Q: The target is a PqqD family protein from the Terrabacteria group: MRVKQGFVMREVAGVGVVIATGEASKAFHGMIKLNDTGQLIWRGLEEDLSVDEIVERMVSTYDVDPETARADVEEFLAKAREANLLDE
The starting nanobody, numbered sequentially like the target, is: QVQLQESGGGLVQAGGSLRLSCTVSGRDASSLDLGWFRQAAGKGREFVAAMTAGGAMAYHTDSVKGRFTISKDSAKNTMYLQMNSLKPEDTAVYYCAHVLNLRGVNRPEGYANWGQGTQVTVSS

The predicted pose of the binder on its target:
């Protein structure tokens, strides 16, 4: 599971800013801002990580319990899928 | 059962700032995807910004790029739109609404439970 080709994320002042280019722009014209957890998840998707691997990164990065981390990852993925941001 | 009410509109000079509020009743704001549209006189509703329930993703249209910031305060059950560097072309009635479908987040057909709107007027 990974983000669709053409979405580019850059960090600006601690905020992840995602814009759509090329074919991806058909899904949304504008920018998407990601908070810290959103950026971590997004980078994991760019690397084609599994949900388990992303959860492990969240747990080690934020010292959060794994159940909370998994819930946040799964919510992010559900919303990203609904918004047509994922390549499955 | 979800009801939304906008407030905080008013008259402001170009270059000024204004913060709009969207108070949520019937549900927790933290459990809803919420967004803002605006409608200038004689025009259709234009997408401004939206935020997912958890707050991890916030969408902004190109025309407000960098000037507007969407946020939530769960304790007050309220979503905000902070508007900076306002321009006369930002003059409109601003509406908040519940996002039913993030696919096509920029289309009003994917929204429900629209508020009554709050007028923002930016003078030159």
């Amino acid at each position: 599971m990974r983000v669709k080709q053409g979405f580019v994320m850059r960090e600006v002042a601690g905020v992840g800013v995602v814009i759509a280019t090329g074919e991806a722009s058909k899904a949304f014209h504008g920018m998407i801002k990601l908070n810290d957890t959103g950026q971590l998840i997004w980078r994991g998707l760019e690397e084609d990580l599994s949900v388990d691997e992303i959860v492990e990164r969240m747990v080690s990065t934020y010292d959060v319990d794994p159940e909370t981390a998994r819930a946040d990852v799964e919510e992010f993925l559900a919303k990203a899928r609904e918004a047509n941001l994922l390549d499955e | 059962q979800v009801q939304l009410q906008e407030s905080g509109g008013g008259l402001v000079q170009a270059g000024g700032s204004l913060r709009l509020s969207c108070t949520v009743s019937g549900r927790d704001a933290s459990s809803l995807d919420l967004g803002w549209f605006r409608q200038a006189a004689g025009k259709g509703r234009e997408f401004v910004a939206a935020m997912t329930a958890g707050g991890a993703m916030a969408y902004h249209t190109d025309s407000v790029k960098g000037r507007f910031t969407i946020s939530k305060d769960s304790a007050k059950n309220t979503m905000y739109l902070q508007m900076n560097s306002l321009k006369p072309e930002d003059t409109a009635v601003y509406y908040c609404a519940h996002v039913l479908n993030l696919r096509g987040v920029n289309r009003p057909e994917g929204y429900a439970n629209w508020g009554q709107g709050t007028q923002v007027t930016v003078s030159s």
Where do they meet?

A: The binder's CDR2 and adjoining framework pair backbone to backbone with target M31, K33 and N35, while binder M57 and Y59 cover a hydrophobic patch including target F28, I32, L34 and F76. CDR3 meets the target helix carrying K79, E82 and A83. These structures and all the binding effects, however plausible, are predictions rather than measurements.

Q: What does A56L+L102T do, across CDR2 and CDR3?

A: It underperforms the start badly in silico, with no reliable pose. Binder A56 originally rests on target F76, and binder L102 on the helix. Crowding at 56 or lost hydrophobic surface at 102 could be responsible.

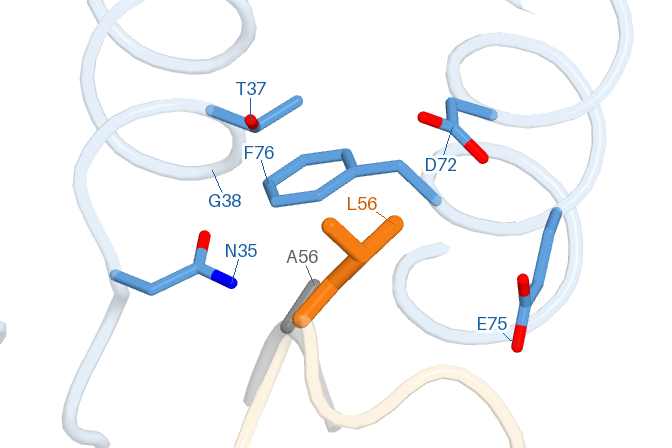
A56L is shown with the old side chain gray, the new one orange, and target residues including N35 and F76 blue. Dashes in these pictures mark polar contacts in a single prediction; the discussion ignores those that don't recur across predictions.

Q: And D33Y+N101R, in CDR1 and CDR3?

A: This variant heavily underperforms the start in silico, and its placement is uncertain. Tyrosine cannot keep binder D33's salt bridge to target K79, a plausible cost. Binder N101 only grazes target E82, though arginine there may also matter.

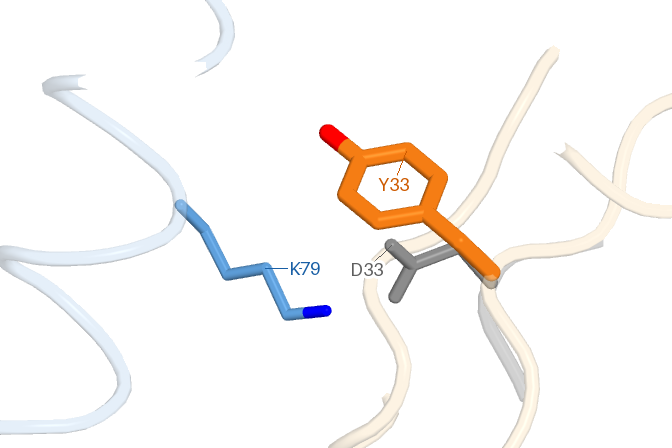
D33Y appears beside target K79, with the variant laid onto the earlier pose.

Q: What about D33K+A56L?

A: In silico it underperforms by a wide margin, without a dependable pose. Lysine would face target K79 with a like charge, and leucine might crowd target F76.

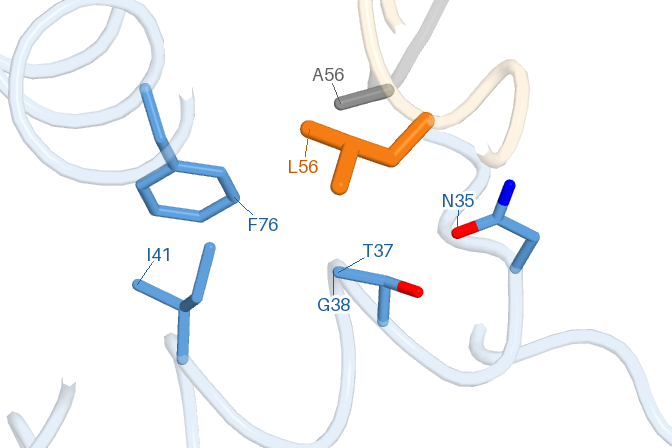
A56L is shown near target N35, G38 and F76.

Q: How does A56S+L100T fare?

A: It ties with the start in silico. Serine, nearly as small as alanine, keeps the backbone bond to target N35 and the packing on F76. In CDR3, either residue at 100 merely brushes target E82.

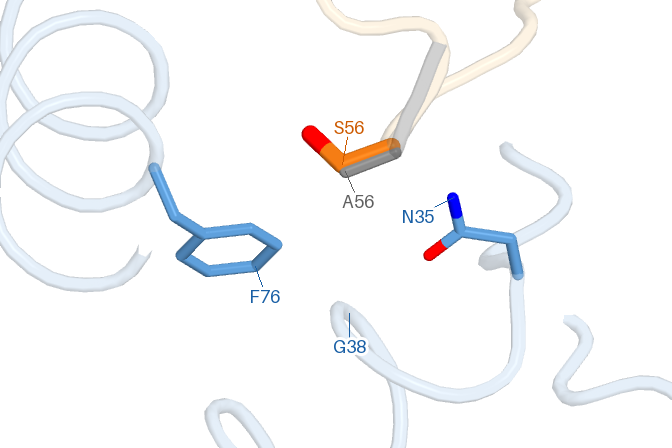
A56S sits beside target N35, G38 and F76.

Q: And G54S+A58K, both in CDR2?

A: The computed result is essentially unchanged. Binder 54 still hydrogen-bonds to target E75, and 58 holds target K33 through its backbone, which lysine can do as well as alanine. Binder A56 slips off target F76.

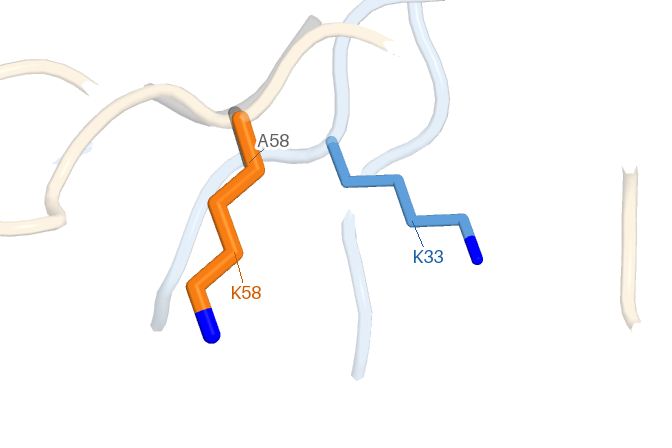
A58K is drawn with target K33.

Q: What happens with A56S+M57E+N101K?

A: It underperforms severely in silico, and no pose is trustworthy. Binder M57 normally nestles among target I32, L34, F76, K79 and A80. Burying a charge there is the likeliest problem, since serine at 56 appears tolerated, but N101K could contribute.

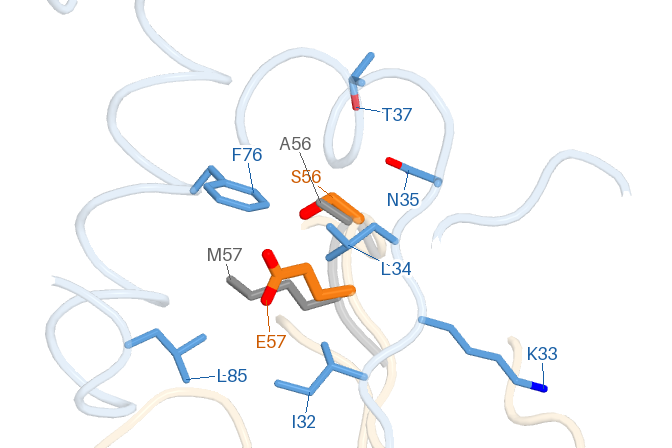
M57E+A56S is laid onto the earlier pose near target I32, L34 and F76.

Q: What about A58Q+R103A?

A: It outperforms the start in silico and becomes the best design so far. Backbone bonds from binder 58 to target K33 and from CDR3's 103 to target E82 persist, while arginine's contacts with target N84 vanish. Binder D62 gains target G30, but G54 loses target E75 and M57 loses target I32. These contacts don't readily explain the gain.

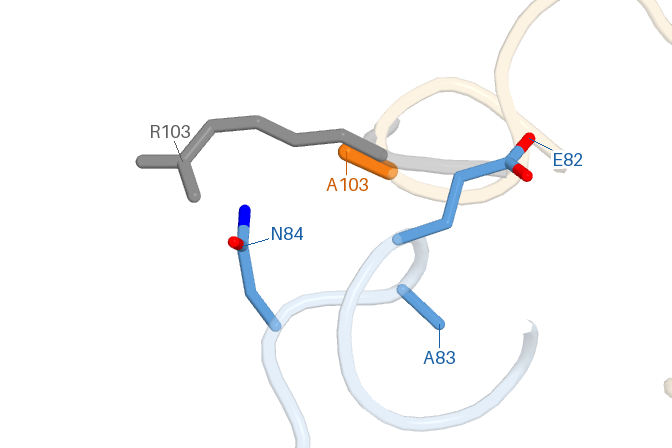
R103A appears with target E82, A83 and N84.

Q: On that background, what does A56G+M57L+N101S do?

A: It greatly underperforms in silico. Flexible glycine loses the backbone bond to target N35, although binder G55 picks one up. Branched leucine retains target F76 and K79 but misses L34 and A80, suggesting methionine's reach matters. Binder 101 stays peripheral.

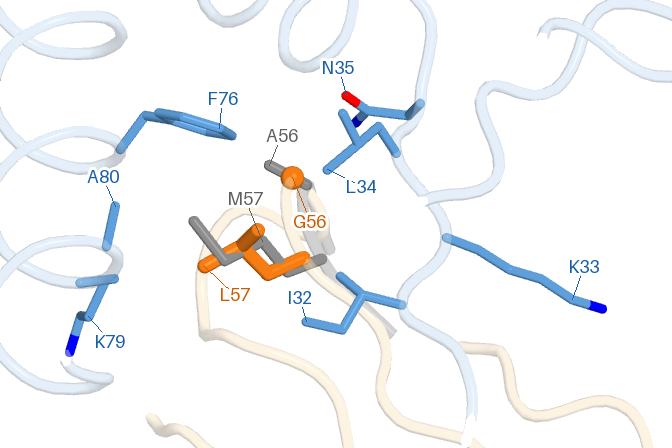
M57L+A56G is shown against target L34, N35, F76 and A80.

Q: And Y59W+L102W?

A: This pair outperforms the best design so far in silico and is carried forward. Binder W59 keeps target F28 and I32 and adds A83. Binder W102 keeps leucine's contacts with target K79, E82 and A83, perhaps covering them more fully with its broad ring. Neither mutation can be credited alone.

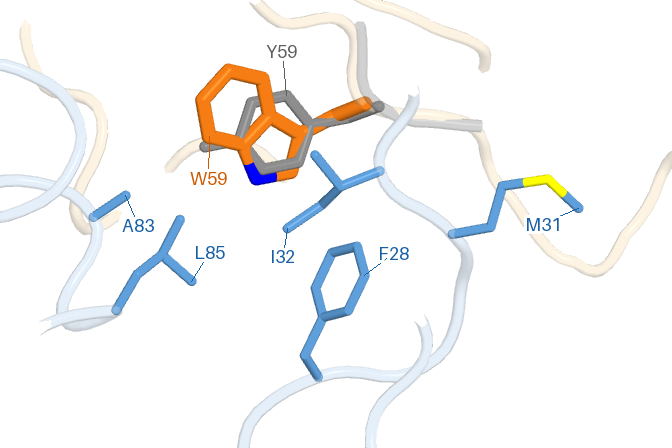
Y59W is drawn among target F28, I32 and A83.

Q: How about T52Y+A103Y?

A: In silico it draws level, so neither mutation is kept. In CDR2, Y52 adds packing on target F76 and a hydrogen bond to A80's backbone, while binder 103 loses its backbone bond to target E82. The effects may cancel.

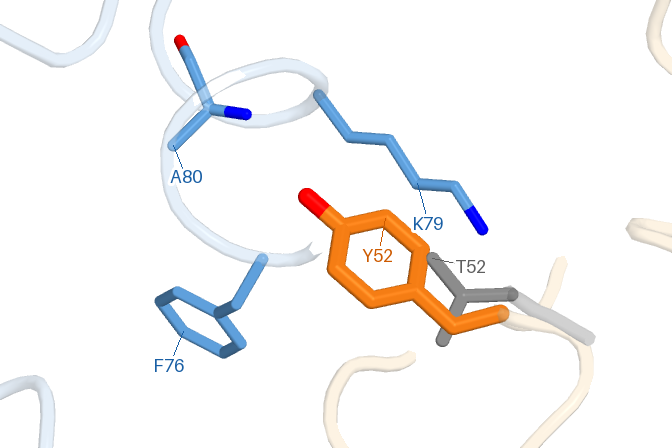
T52Y appears beside target F76, K79 and A80.

Q: What does Q58A+L100T give?

A: It underperforms in silico. Binder 58 keeps its backbone bond to target K33, and 100 loses only a faint touch on target E82. Because L100T seemed harmless alongside A56S, suspicion falls on shortening 58, though the contacts show no clear cause.

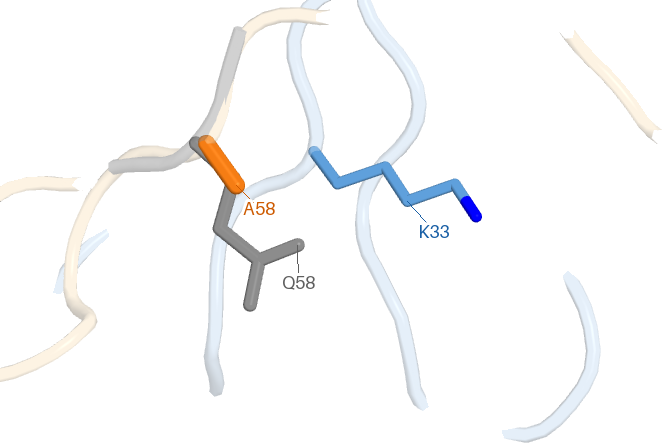
Q58A is shown next to target K33.

Q: And L100V+N101R+W102N, all in CDR3?

A: The variant underperforms sharply in silico. Small, polar N102 touches only target E82, giving up K79 and A83, and the backbone bonds from binder 102 and 103 disappear. Binder 100 and 101 lose their marginal contacts. Uncovering the helix probably costs most.

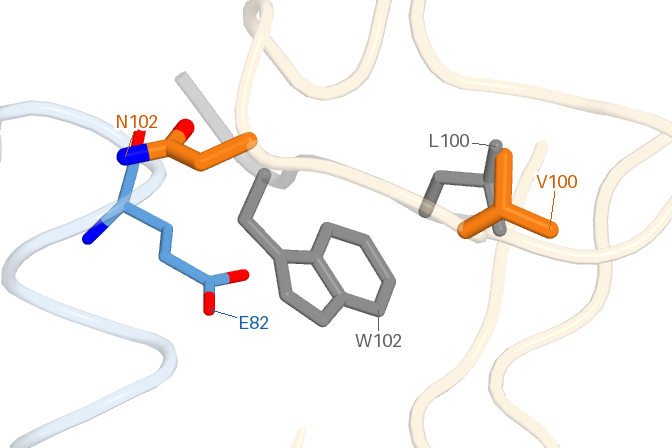
W102N+L100V appears near target E82, with the old binder laid onto the new pose.

Q: What about D33G+T52S?

A: It underperforms drastically in silico and cannot be placed reliably. Binder D33 and T52 both lean on target K79, so this trims the packing and removes the salt bridge. Every variant replacing D33 fares similarly, although none changes it alone.

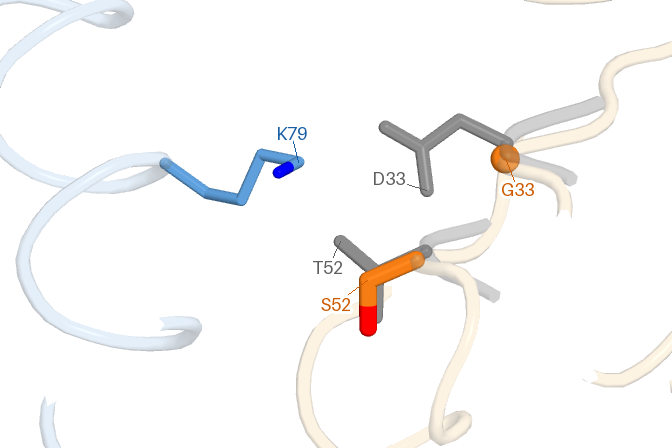
D33G+T52S is drawn with target K79.

Q: How does W59L+N101D compare?

A: It roughly matches the best design so far in silico and is not adopted. Leucine loses target A83 but still covers F28 and I32, so a ring seems optional. Binder D101 brings a like charge near target E82, while binder Q58 gains packing on target K33.

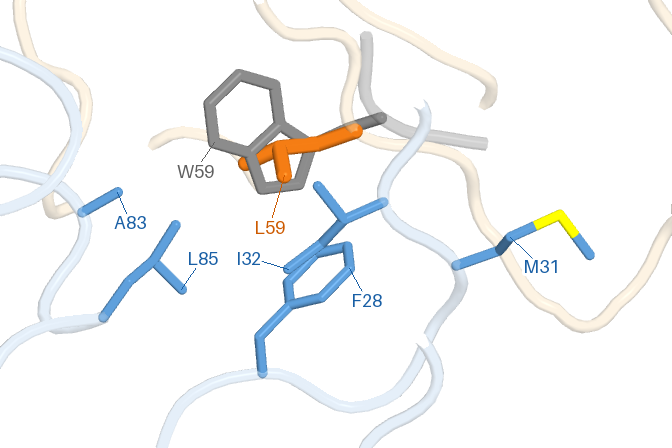
W59L sits among target F28, I32 and A83.

Q: And Q58E+W59Y+A103R?

A: It outperforms in silico, becoming the best design so far. Binder E58 packs against target K33, whose charge complements it, though no salt bridge appears. Binder Y59 trades target A83 for L85, and R103 swaps a backbone bond for a salt bridge with target E82. Binder M57 shifts from target K79 toward I32 and L85. Any of these could help.

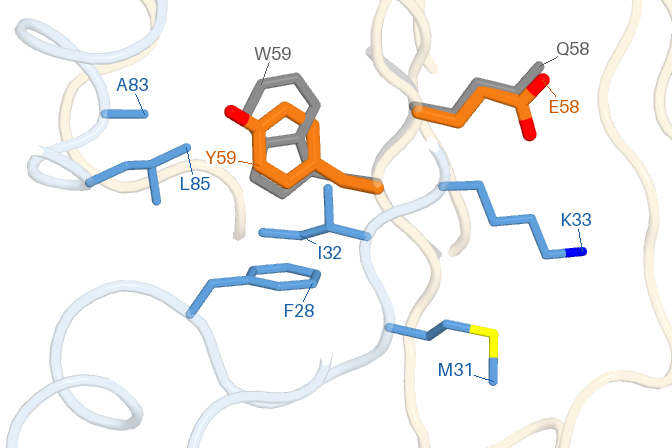
W59Y+Q58E is shown with target F28, I32, K33 and L85.

Q: From there, what does W102L+R103G do?

A: In silico, it underperforms. Leucine reaches the same helix residues with less surface, and glycine replaces the salt bridge to target E82 with a backbone bond. Either could weaken predicted binding.

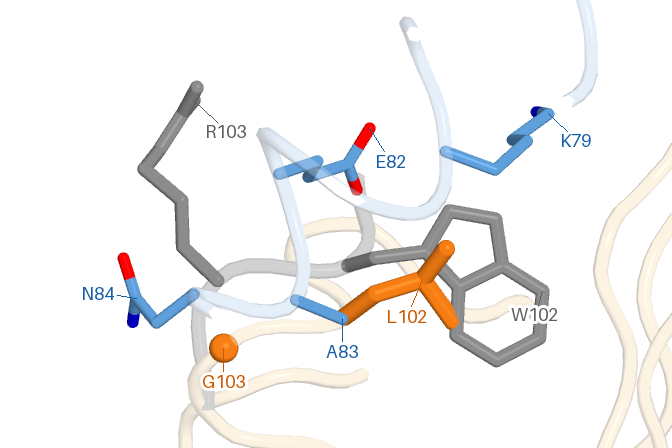
W102L+R103G appears against target K79, E82 and A83.

Q: What about A56R+Y59R+V105L?

A: It underperforms by a long way in silico. Binder R56 gains salt bridges to target D72 and E75 but leaves F76. Binder R59 puts a charge against target F28 and I32 and loses L85. CDR3's 105 and framework F47 both release target F28, and binder R103's salt bridge breaks. The new ion pairs apparently cannot repay those losses.

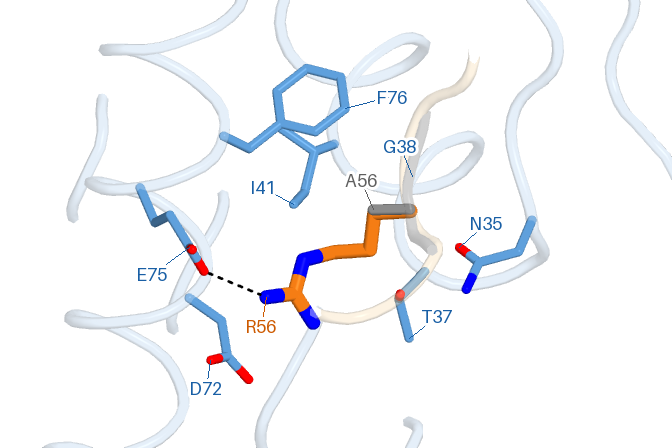
A56R is drawn near target N35, D72, E75 and F76.

Q: Which design comes out best overall?

A: The one produced by Q58E+W59Y+A103R: QVQLQESGGGLVQAGGSLRLSCTVSGRDASSLDLGWFRQAAGKGREFVAAMTAGGAMEYHTDSVKGRFTISKDSAKNTMYLQMNSLKPEDTAVYYCAHVLNWRGVNRPEGYANWGQGTQVTVSS
It far outperforms the start in silico. With binder Y59 and R103 restored, its net change is just A58E+L102W.

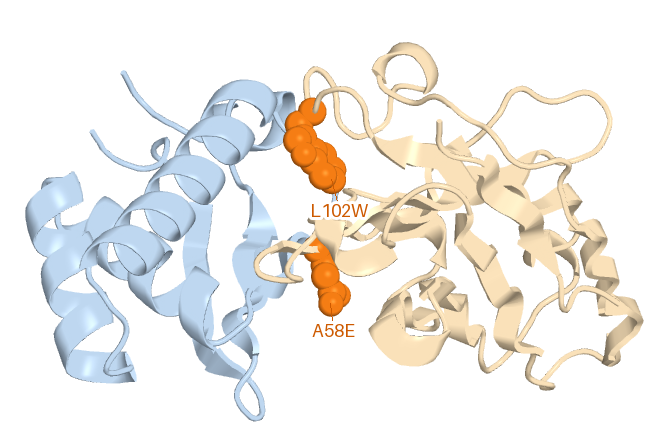
The final complex shows the target pale blue, the binder pale orange, and side chains differing from the start as orange spheres.

Q: So what does this target want from a binder?

A: The predictions favor backbone pairing from binder 56, 58 and 60 to target N35, K33 and M31, with alanine or serine at 56 and glutamate or glutamine at 58. The hydrophobic patch suits methionine at binder 57 and an aromatic residue or leucine at 59, with binder V105 against target F28. Along the helix, they favor binder D33 opposite target K79, tryptophan at 102, and arginine at 103 facing target E82.

They disfavor replacing binder D33, bulk or glycine at 56, charge at 57 or 59, and small polar residues at 102. Each preference is inferred from mutations made in combination.